Side-chain replacements in an antibody Fv against an RlpA-like protein

The target is an RlpA-like double-psi beta-barrel domain-containing protein from Bacillales.

Target sequence: MTAAVGEGSPYKCGQVLQIKNVSIPNPKEILVVVVDEVKGFPQNKLNLHEKAFEALGSKTSVGTIKIEITSVLH

Starting Fv, numbered sequentially along each chain: VH: QVQLQQWGAGLLKPSETLSLTCAVYGVSLGLIYEYWIRQPPGKGLEWIGEIDQSGSTDYNPSLKSRVTISVDTSKNQFSLKLSSVTAADTAVYYCARKEGDPLSKGGDLEEIWGQGTMVTVSS VL: DIQMTQSPSSLSASVGDRVTITCRASQSVGYDLNWYQQKPGKAPKLLIYAADDLESGVPSRFSGSGSGTDFTLTISSLQPEDFATYYCQQIVGELYTFGQGTKLEIK

Computed backbone of the complex, before any changes:
Amino acid sequence: MTAAVGEGSPYKCGQVLQIKNVSIPNPKEILVVVVDEVKGFPQNKLNLHEKAFEALGSKTSVGTIKIEITSVLH
Amino acid sequence: QVQLQQWGAGLLKPSETLSLTCAVYGVSLGLIYEYWIRQPPGKGLEWIGEIDQSGSTDYNPSLKSRVTISVDTSKNQFSLKLSSVTAADTAVYYCARKEGDPLSKGGDLEEIWGQGTMVTVSS
Amino acid sequence: DIQMTQSPSSLSASVGDRVTITCRASQSVGYDLNWYQQKPGKAPKLLIYAADDLESGVPSRFSGSGSGTDFTLTISSLQPEDFATYYCQQIVGELYTFGQGTKLEIK
């Protein structure tokens, strides 16, 4: 389960984030590893790998979901 | 800018198969999701179904037994077939597409619609 | 199925007015709620996704709010081009249902 962040994000490659999908009625939580930093990508967003997006309980065709970062685990 | 152009037969008899095609023009980037939506005259919108890049489909349960959405990647087209039509299937049919590179600027996918095709099923 | 009920069914307003349109889901849809604008003879246009995120190219006078079962579309200062029918759509369930529409007319 992996994610990318924007350049200048408070989260760095190698960090483990506990994230919660608050877009669905019964929120799911997973752990993701930050594996990439992308120039020009917004600092307030995560780009989730397709499997991480699905593990959060949403179809990828939804496109964008609301998440909460509940923990930062090193 | 990506644009959608749709076509197909607009007048059908009961029991025939509705067949519509949507062509995609312009540069396609990143993830792609393609949809069909219909709107009976003077009424609201109804989602028919969708198809992703892998060919995986998801259909409105009330239509699932009669509907097929498919992609022709060589022609950059996707299509709708709806079998055994009745007067209840009379509607404007729209194709739509959500696309984009989720790692590009903004990180969002954009949604684009075709012009619509009026399909009338005679009584 | 998740039913989406819009209020009001129609609304008359003047240019410059602040307009609110509501959408209620029969069960929670979280934040998975879109708003569309449709003008006569035209395809719908996405305005708001994820309940409150503005689609690219949509004027900032449009905003969305709410979560769960109750959602609002707001137009802060109505313009002549905003007279249209507005639809909400949920995308949580197996079937992506639309509300019945709200027709916004010139007063």
């Amino acid at each position: 389960m992996t994610a990318a962040v924007g350049e200048g994000s408070p989260y760095k490659c190698g960090q483990v984030l506990q994230i919660k999908n608050v877009s669905i009625p019964n929120p799911k939580e997973i752990l993701v590893v930050v594996v990439d930093e992308v120039k020009g990508f917004p600092q307030n967003k995560l780009n989730l790998h397709e499997k991480a997006f699905e593990a959060l309980g949403s179809k990828t065709s939804v496109g964008t979901i609301k998440i909460e970062i509940t923990s930062v685990l090193h | 800018q990506v644009q959608l152009q749709q076509w197909g037969a607009g007048l059908l008899k009961p029991s025939e198969t509705l067949s519509l095609t949507c062509a995609v023009y312009g540069v396609s980037l990143g993830l792609i999701y393609e949809y069909w939506i219909r709107q009976p005259p003077g009424k609201g919108l109804e989602w028919i179904g969708e198809i992703d890049q892998s060919g995986s489909t998801d259909y409105n349960p009330s239509l699932k037994s009669r509907v097929t959405i498919s992609v022709d990647t060589s022609k950059n087209q996707f299509s709708l077939k709806l079998s055994s039509v009745t007067a209840a299937d009379t509607a404007v049919y729209y194709c739509a597409r959500k696309e984009g590179d989720p790692l590009s600027k903004g990180g969002d996918l954009e949604e684009i619609w075709g012009q619509g095709t009026m399909v009338t099923v005679s009584s | 199925d998740i039913q989406m009920t819009q209020s009001p069914s129609s609304l008359s307003a003047s240019v410059g007015d602040r307009v609110t349109i509501t959408c209620r889901a029969s069960q929670s849809v979280g934040y998975d709620l879109n708003w569309y604008q449709q003008k006569p003879g035209k395809a719908p246009k996405l305005l708001i996704y994820a309940a409150d995120d503005l689609e690219s190219g949509v004027p900032s006078r449009f905003s969305g709010s709410g979560s769960g079962t109750d959602f609002t579309l707001t137009i802060s200062s109505l313009q002549p081009e905003d007279f249209a029918t507005y639809y909400c759509q949920q995308i949580v369930g197996e079937l992506y249902t639309f509300g019945q529409g709200t027709k916004l007319e010139i007063k």

All structures and binding outcomes here are computed predictions, not measurements.

The first design carries heavy P102Y and K105N with light D32E, and its predicted affinity comes out ahead of the starting Fv. Heavy P102 and K105 only graze the target. In a shifted pose, heavy Y102 lies against target L48, E50, F53, T60 and G63, while heavy N105 hydrogen-bonds to the backbone of target N44, I65 and I67. Light E32 reaches target S58 and V62. These gains plausibly outweigh a lost salt bridge to target K45. This design becomes the parent.

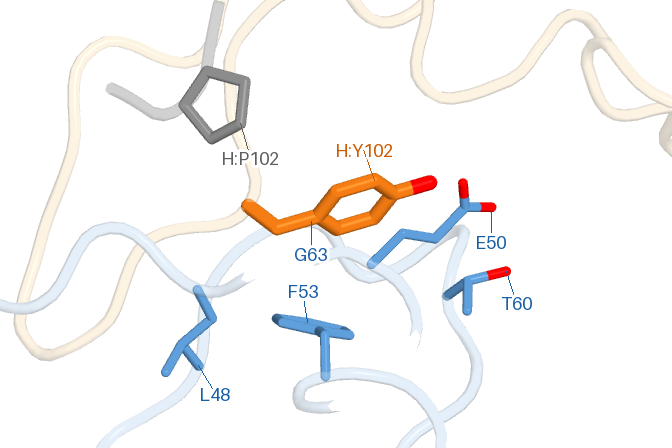
Heavy P102Y near target L48, E50, F53, T60 and G63, with the old binder laid onto the new pose, the old side chain gray, the new orange and target residues blue. In every panel, a dashed line is a polar contact in that particular model; the text follows the consensus of the predictions, so the two can differ.

Given heavy S104T with light V29I and G30S, predicted binding drops sharply. The variant cannot be placed reliably, so its contacts are unknown. Heavy S104 bonds to the backbone of target L46 beside I67, where a branched threonine may crowd the loop, although the light replacements could also be responsible.

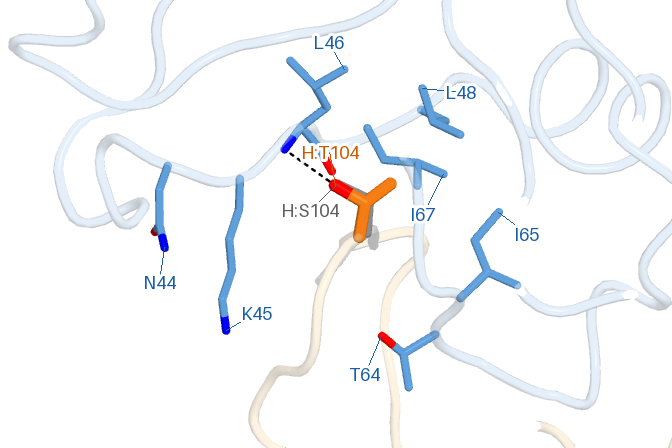
Heavy S104T near target L46 and I67.

Modelled affinity following heavy N105D and L109R with light E32D turns out far lower. Aspartate lacks the amide donor of heavy N105, and the bonds to the target backbone disappear. Heavy R109 loses leucine's fit against target G63 and T64, and the shorter light D32 misses target S58 and V62. The parent stands.

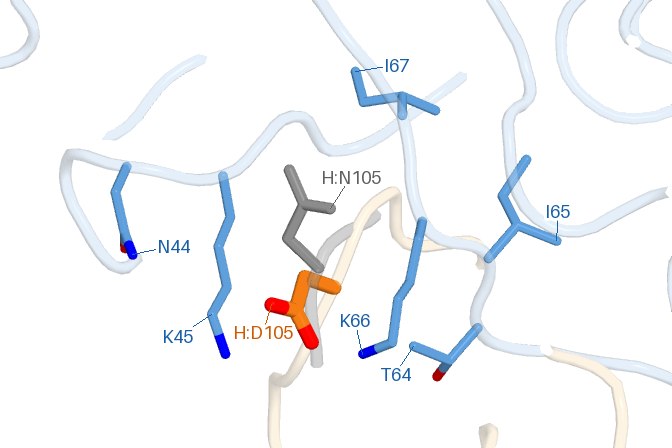
Heavy N105D near target N44, I65 and I67.

Heavy Y33F and K98R with light Y31D seem, in the model, to hurt binding. Heavy F33 has no hydroxyl to bond to target T60, while heavy R98 keeps lysine's bond to the target S61 backbone. Light D31 gains a salt bridge with target K66, apparently too little to offset that loss and a looser heavy CDR-H3 around target G63 and I65.

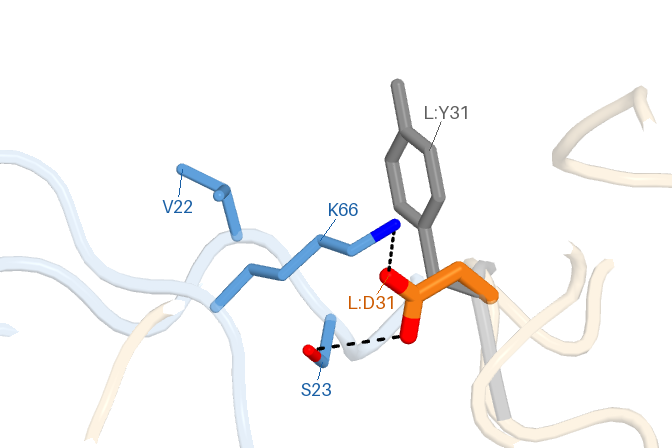
Light Y31D near target V22, S23 and K66.

After heavy E50D with light S28T and D53N, predicted binding moves steeply downward, and no dependable complex emerges. In the parent, heavy E50 bonds to target S61, light S28 touches target P25, and light D53 pairs with target K66. Shortening one acid and neutralizing another may remove useful anchors.

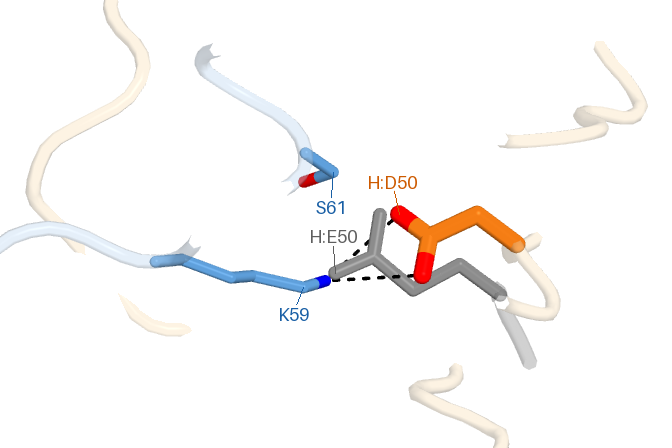
Heavy E50D near target K59 and S61.

The predicted affinity of the variant with heavy Y102D and N105L and light E32F comes out far behind the parent, and its placement is uncertain. Aspartate would put a negative charge near target E50 and the nonpolar L48 and F53. Leucine and phenylalanine cannot make the side-chain hydrogen bonds of heavy N105 and light E32.

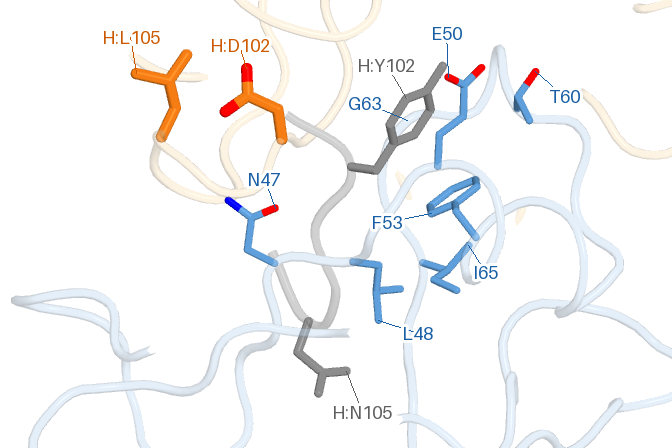
Heavy N105L and Y102D near target L48, E50, F53 and I65, with the variant laid onto the earlier design's pose.

Given heavy S104A with light E94D and Y96F, modelled binding rises. Heavy A104 keeps the main-chain bond to target L46 and the contact with I67, suggesting that the serine hydroxyl is dispensable. Light F96 gives up a bond to target S61 but stays against K59. That target lysine gains a bond to the light D94 backbone, in place of one to light G93, and a salt bridge with heavy E50. This design is the new parent.

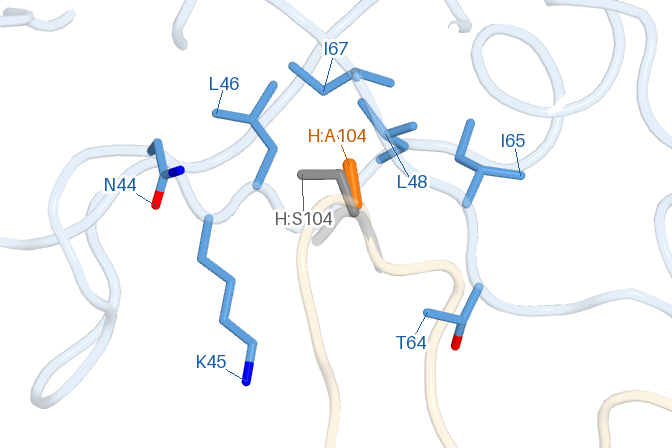
Heavy S104A near target L46 and I67.

Predicted affinity following heavy N105T and L109F with light E32D turns out much lower, with no trustworthy structure. Shorter side chains may fail to reach the partners of heavy N105 and light E32, and phenylalanine may be too bulky against target G63 and T64.

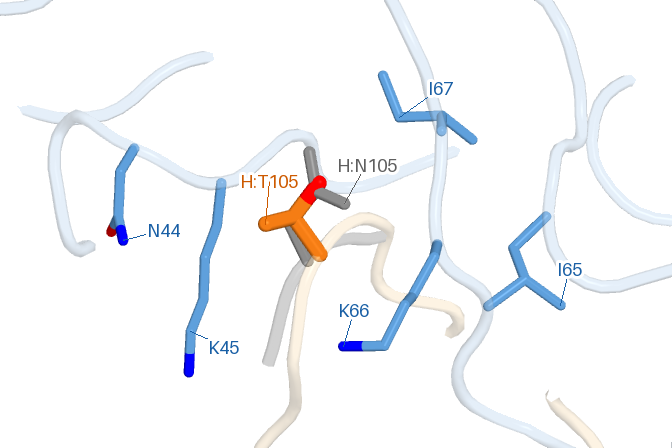
Heavy N105T near target N44, I65 and I67.

Heavy L109R with light E32Y and Y49K seems to hurt predicted binding badly, again leaving the binding mode unresolved. Heavy L109 and light Y49 both rest against target T64, which may not suit two positive charges. Light Y32 also puts a large ring where glutamate bonds to target S58.

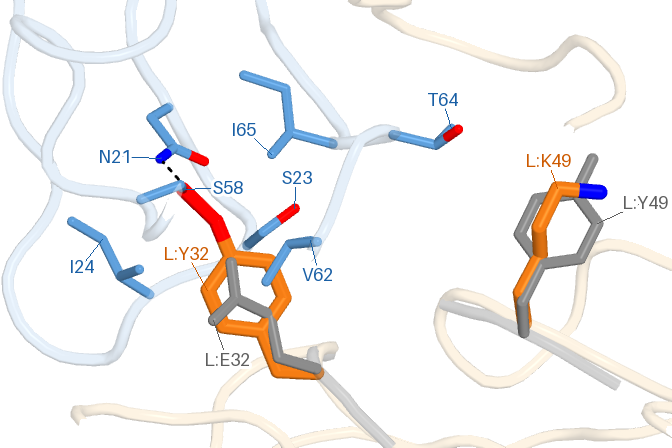
Light E32Y and Y49K near target S23, S58, V62 and T64.

Per the model, binding after heavy L103N and light V29E moves upward. Heavy N103 gives up leucine's contact with target F41 but hydrogen-bonds to target N47 and retains the main-chain bonds to G63 and I65. Light E29, like valine, only brushes the target, although nearby light Y31 now meets target V22. The new bond is a plausible contributor, and both replacements enter the parent.

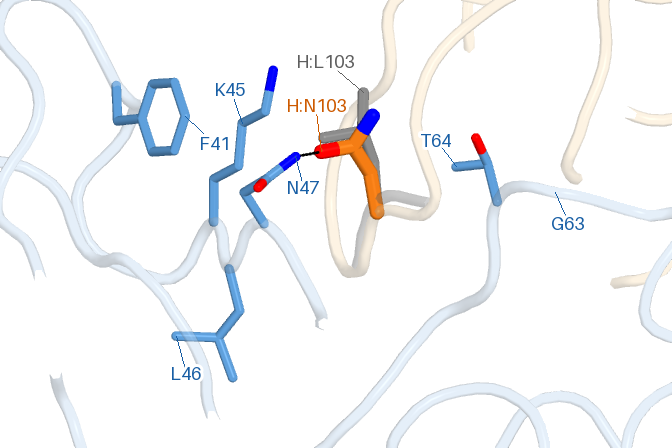
Heavy L103N near target F41, K45 and N47.

With light Y49I, I91T and G93L, predicted affinity comes out behind the parent. Light I49 still meets target T64, and light L93 finds no lasting partner. The smaller, polar light T91 largely withdraws from target K59 and V62, which may explain the decline despite a regained salt bridge to target K45.

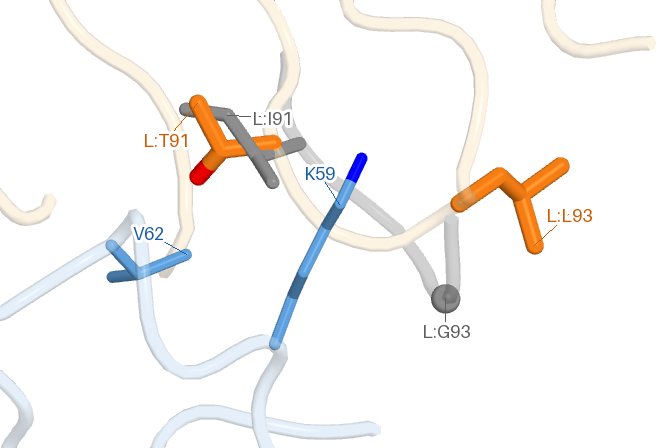
Light I91T and G93L near target K59 and V62.

Given heavy I32H and N105T with light E29L, expected binding drops substantially. Heavy H32 loses isoleucine's contact with target S61, and light L29 remains peripheral. Heavy T105 makes none of asparagine's bonds to target N44, I65 and I67, and heavy N103 releases target G63, suggesting that the loop loosens.

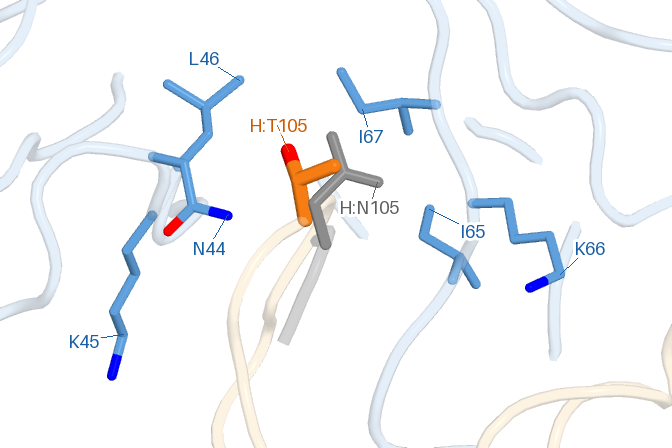
Heavy N105T near target N44, I65 and I67.

Predicted affinity following heavy L31F and S56R with light I91V turns out higher. Heavy F31 reaches target G63, where leucine has no steady contact, while heavy R56, like serine, stays unengaged. Light V91 preserves the contacts with target K59 and V62. Valine and threonine are similar in size, so nonpolar character probably matters here. This design becomes the parent.

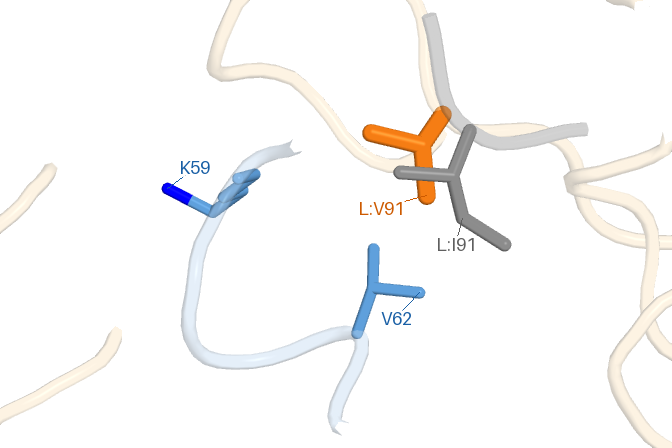
Light I91V near target K59 and V62.

Heavy Y102F and N105D seem to hurt modelled binding severely. Heavy F102 keeps its main-chain bonds but no longer sits against target L48 and G63. Heavy D105 retains bonds to target I65 and I67 but loses N44, and light Y31 slips from target V22 and K66. The effects of the two replacements cannot be separated.

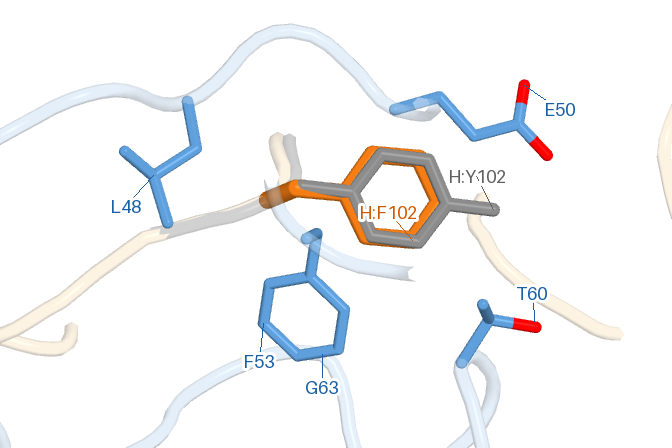
Heavy Y102F near target L48, E50, F53, T60 and G63.

After heavy Y102T and G106E, predicted binding moves far downward. Heavy T102 still bonds to the target L48 backbone and touches F53 and T60, but covers much less surface than tyrosine. Heavy E106 adds contacts with target P42 and K45, which apparently do not compensate.

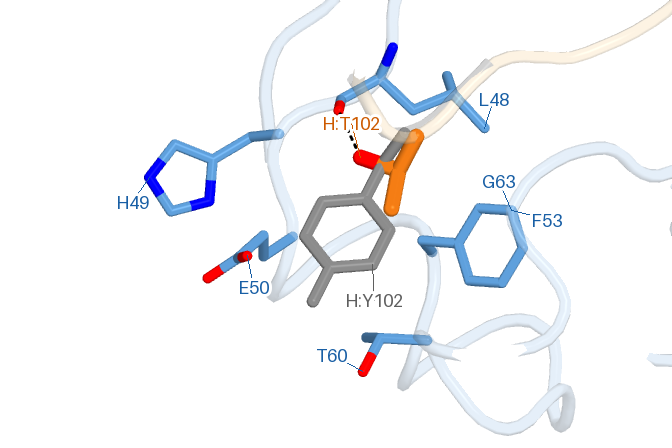
Heavy Y102T near target L48, E50, F53, T60 and G63.

The best design is therefore the last parent, with a confidently modelled interface and far better predicted binding than the starting Fv. It carries heavy L31F, S56R, P102Y, L103N, S104A and K105N, and light V29E, D32E, I91V, E94D and Y96F.

Final sequence: VH: QVQLQQWGAGLLKPSETLSLTCAVYGVSLGFIYEYWIRQPPGKGLEWIGEIDQSGRTDYNPSLKSRVTISVDTSKNQFSLKLSSVTAADTAVYYCARKEGDYNANGGDLEEIWGQGTMVTVSS VL: DIQMTQSPSSLSASVGDRVTITCRASQSEGYELNWYQQKPGKAPKLLIYAADDLESGVPSRFSGSGSGTDFTLTISSLQPEDFATYYCQQVVGDLFTFGQGTKLEIK

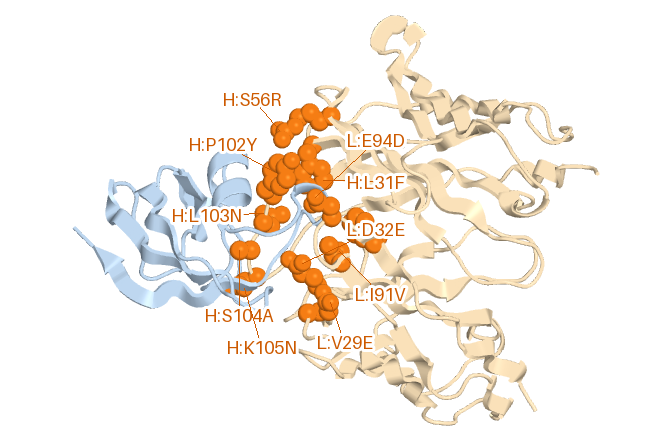
The final complex, with the target pale blue, the binder pale orange and side chains that differ from the start as orange spheres.

The predictions favor a heavy CDR-H3 that bonds along the target backbone at N44 to L48 and G63 to I67. The preferred heavy residues are tyrosine at 102 against target F53 and its neighbors, asparagine at 103 for target N47, a small residue at 104, asparagine at 105 and leucine at 109. Around this loop, they favor hydrogen bonds from heavy Y33 to target T60 and light E32 to target S58, and nonpolar residues at heavy 31 and light 91. Acids pair with the target's lysines: heavy E50 and D58 with K59, and light D52 and D53 with K66.

Because replacements come in groups, these preferences are inferences. The predictions argue against replacing heavy Y102 or N105, even conservatively, against charge or extra bulk at heavy 109, against a polar residue at light 91, and against shortening light E32 or making it aromatic.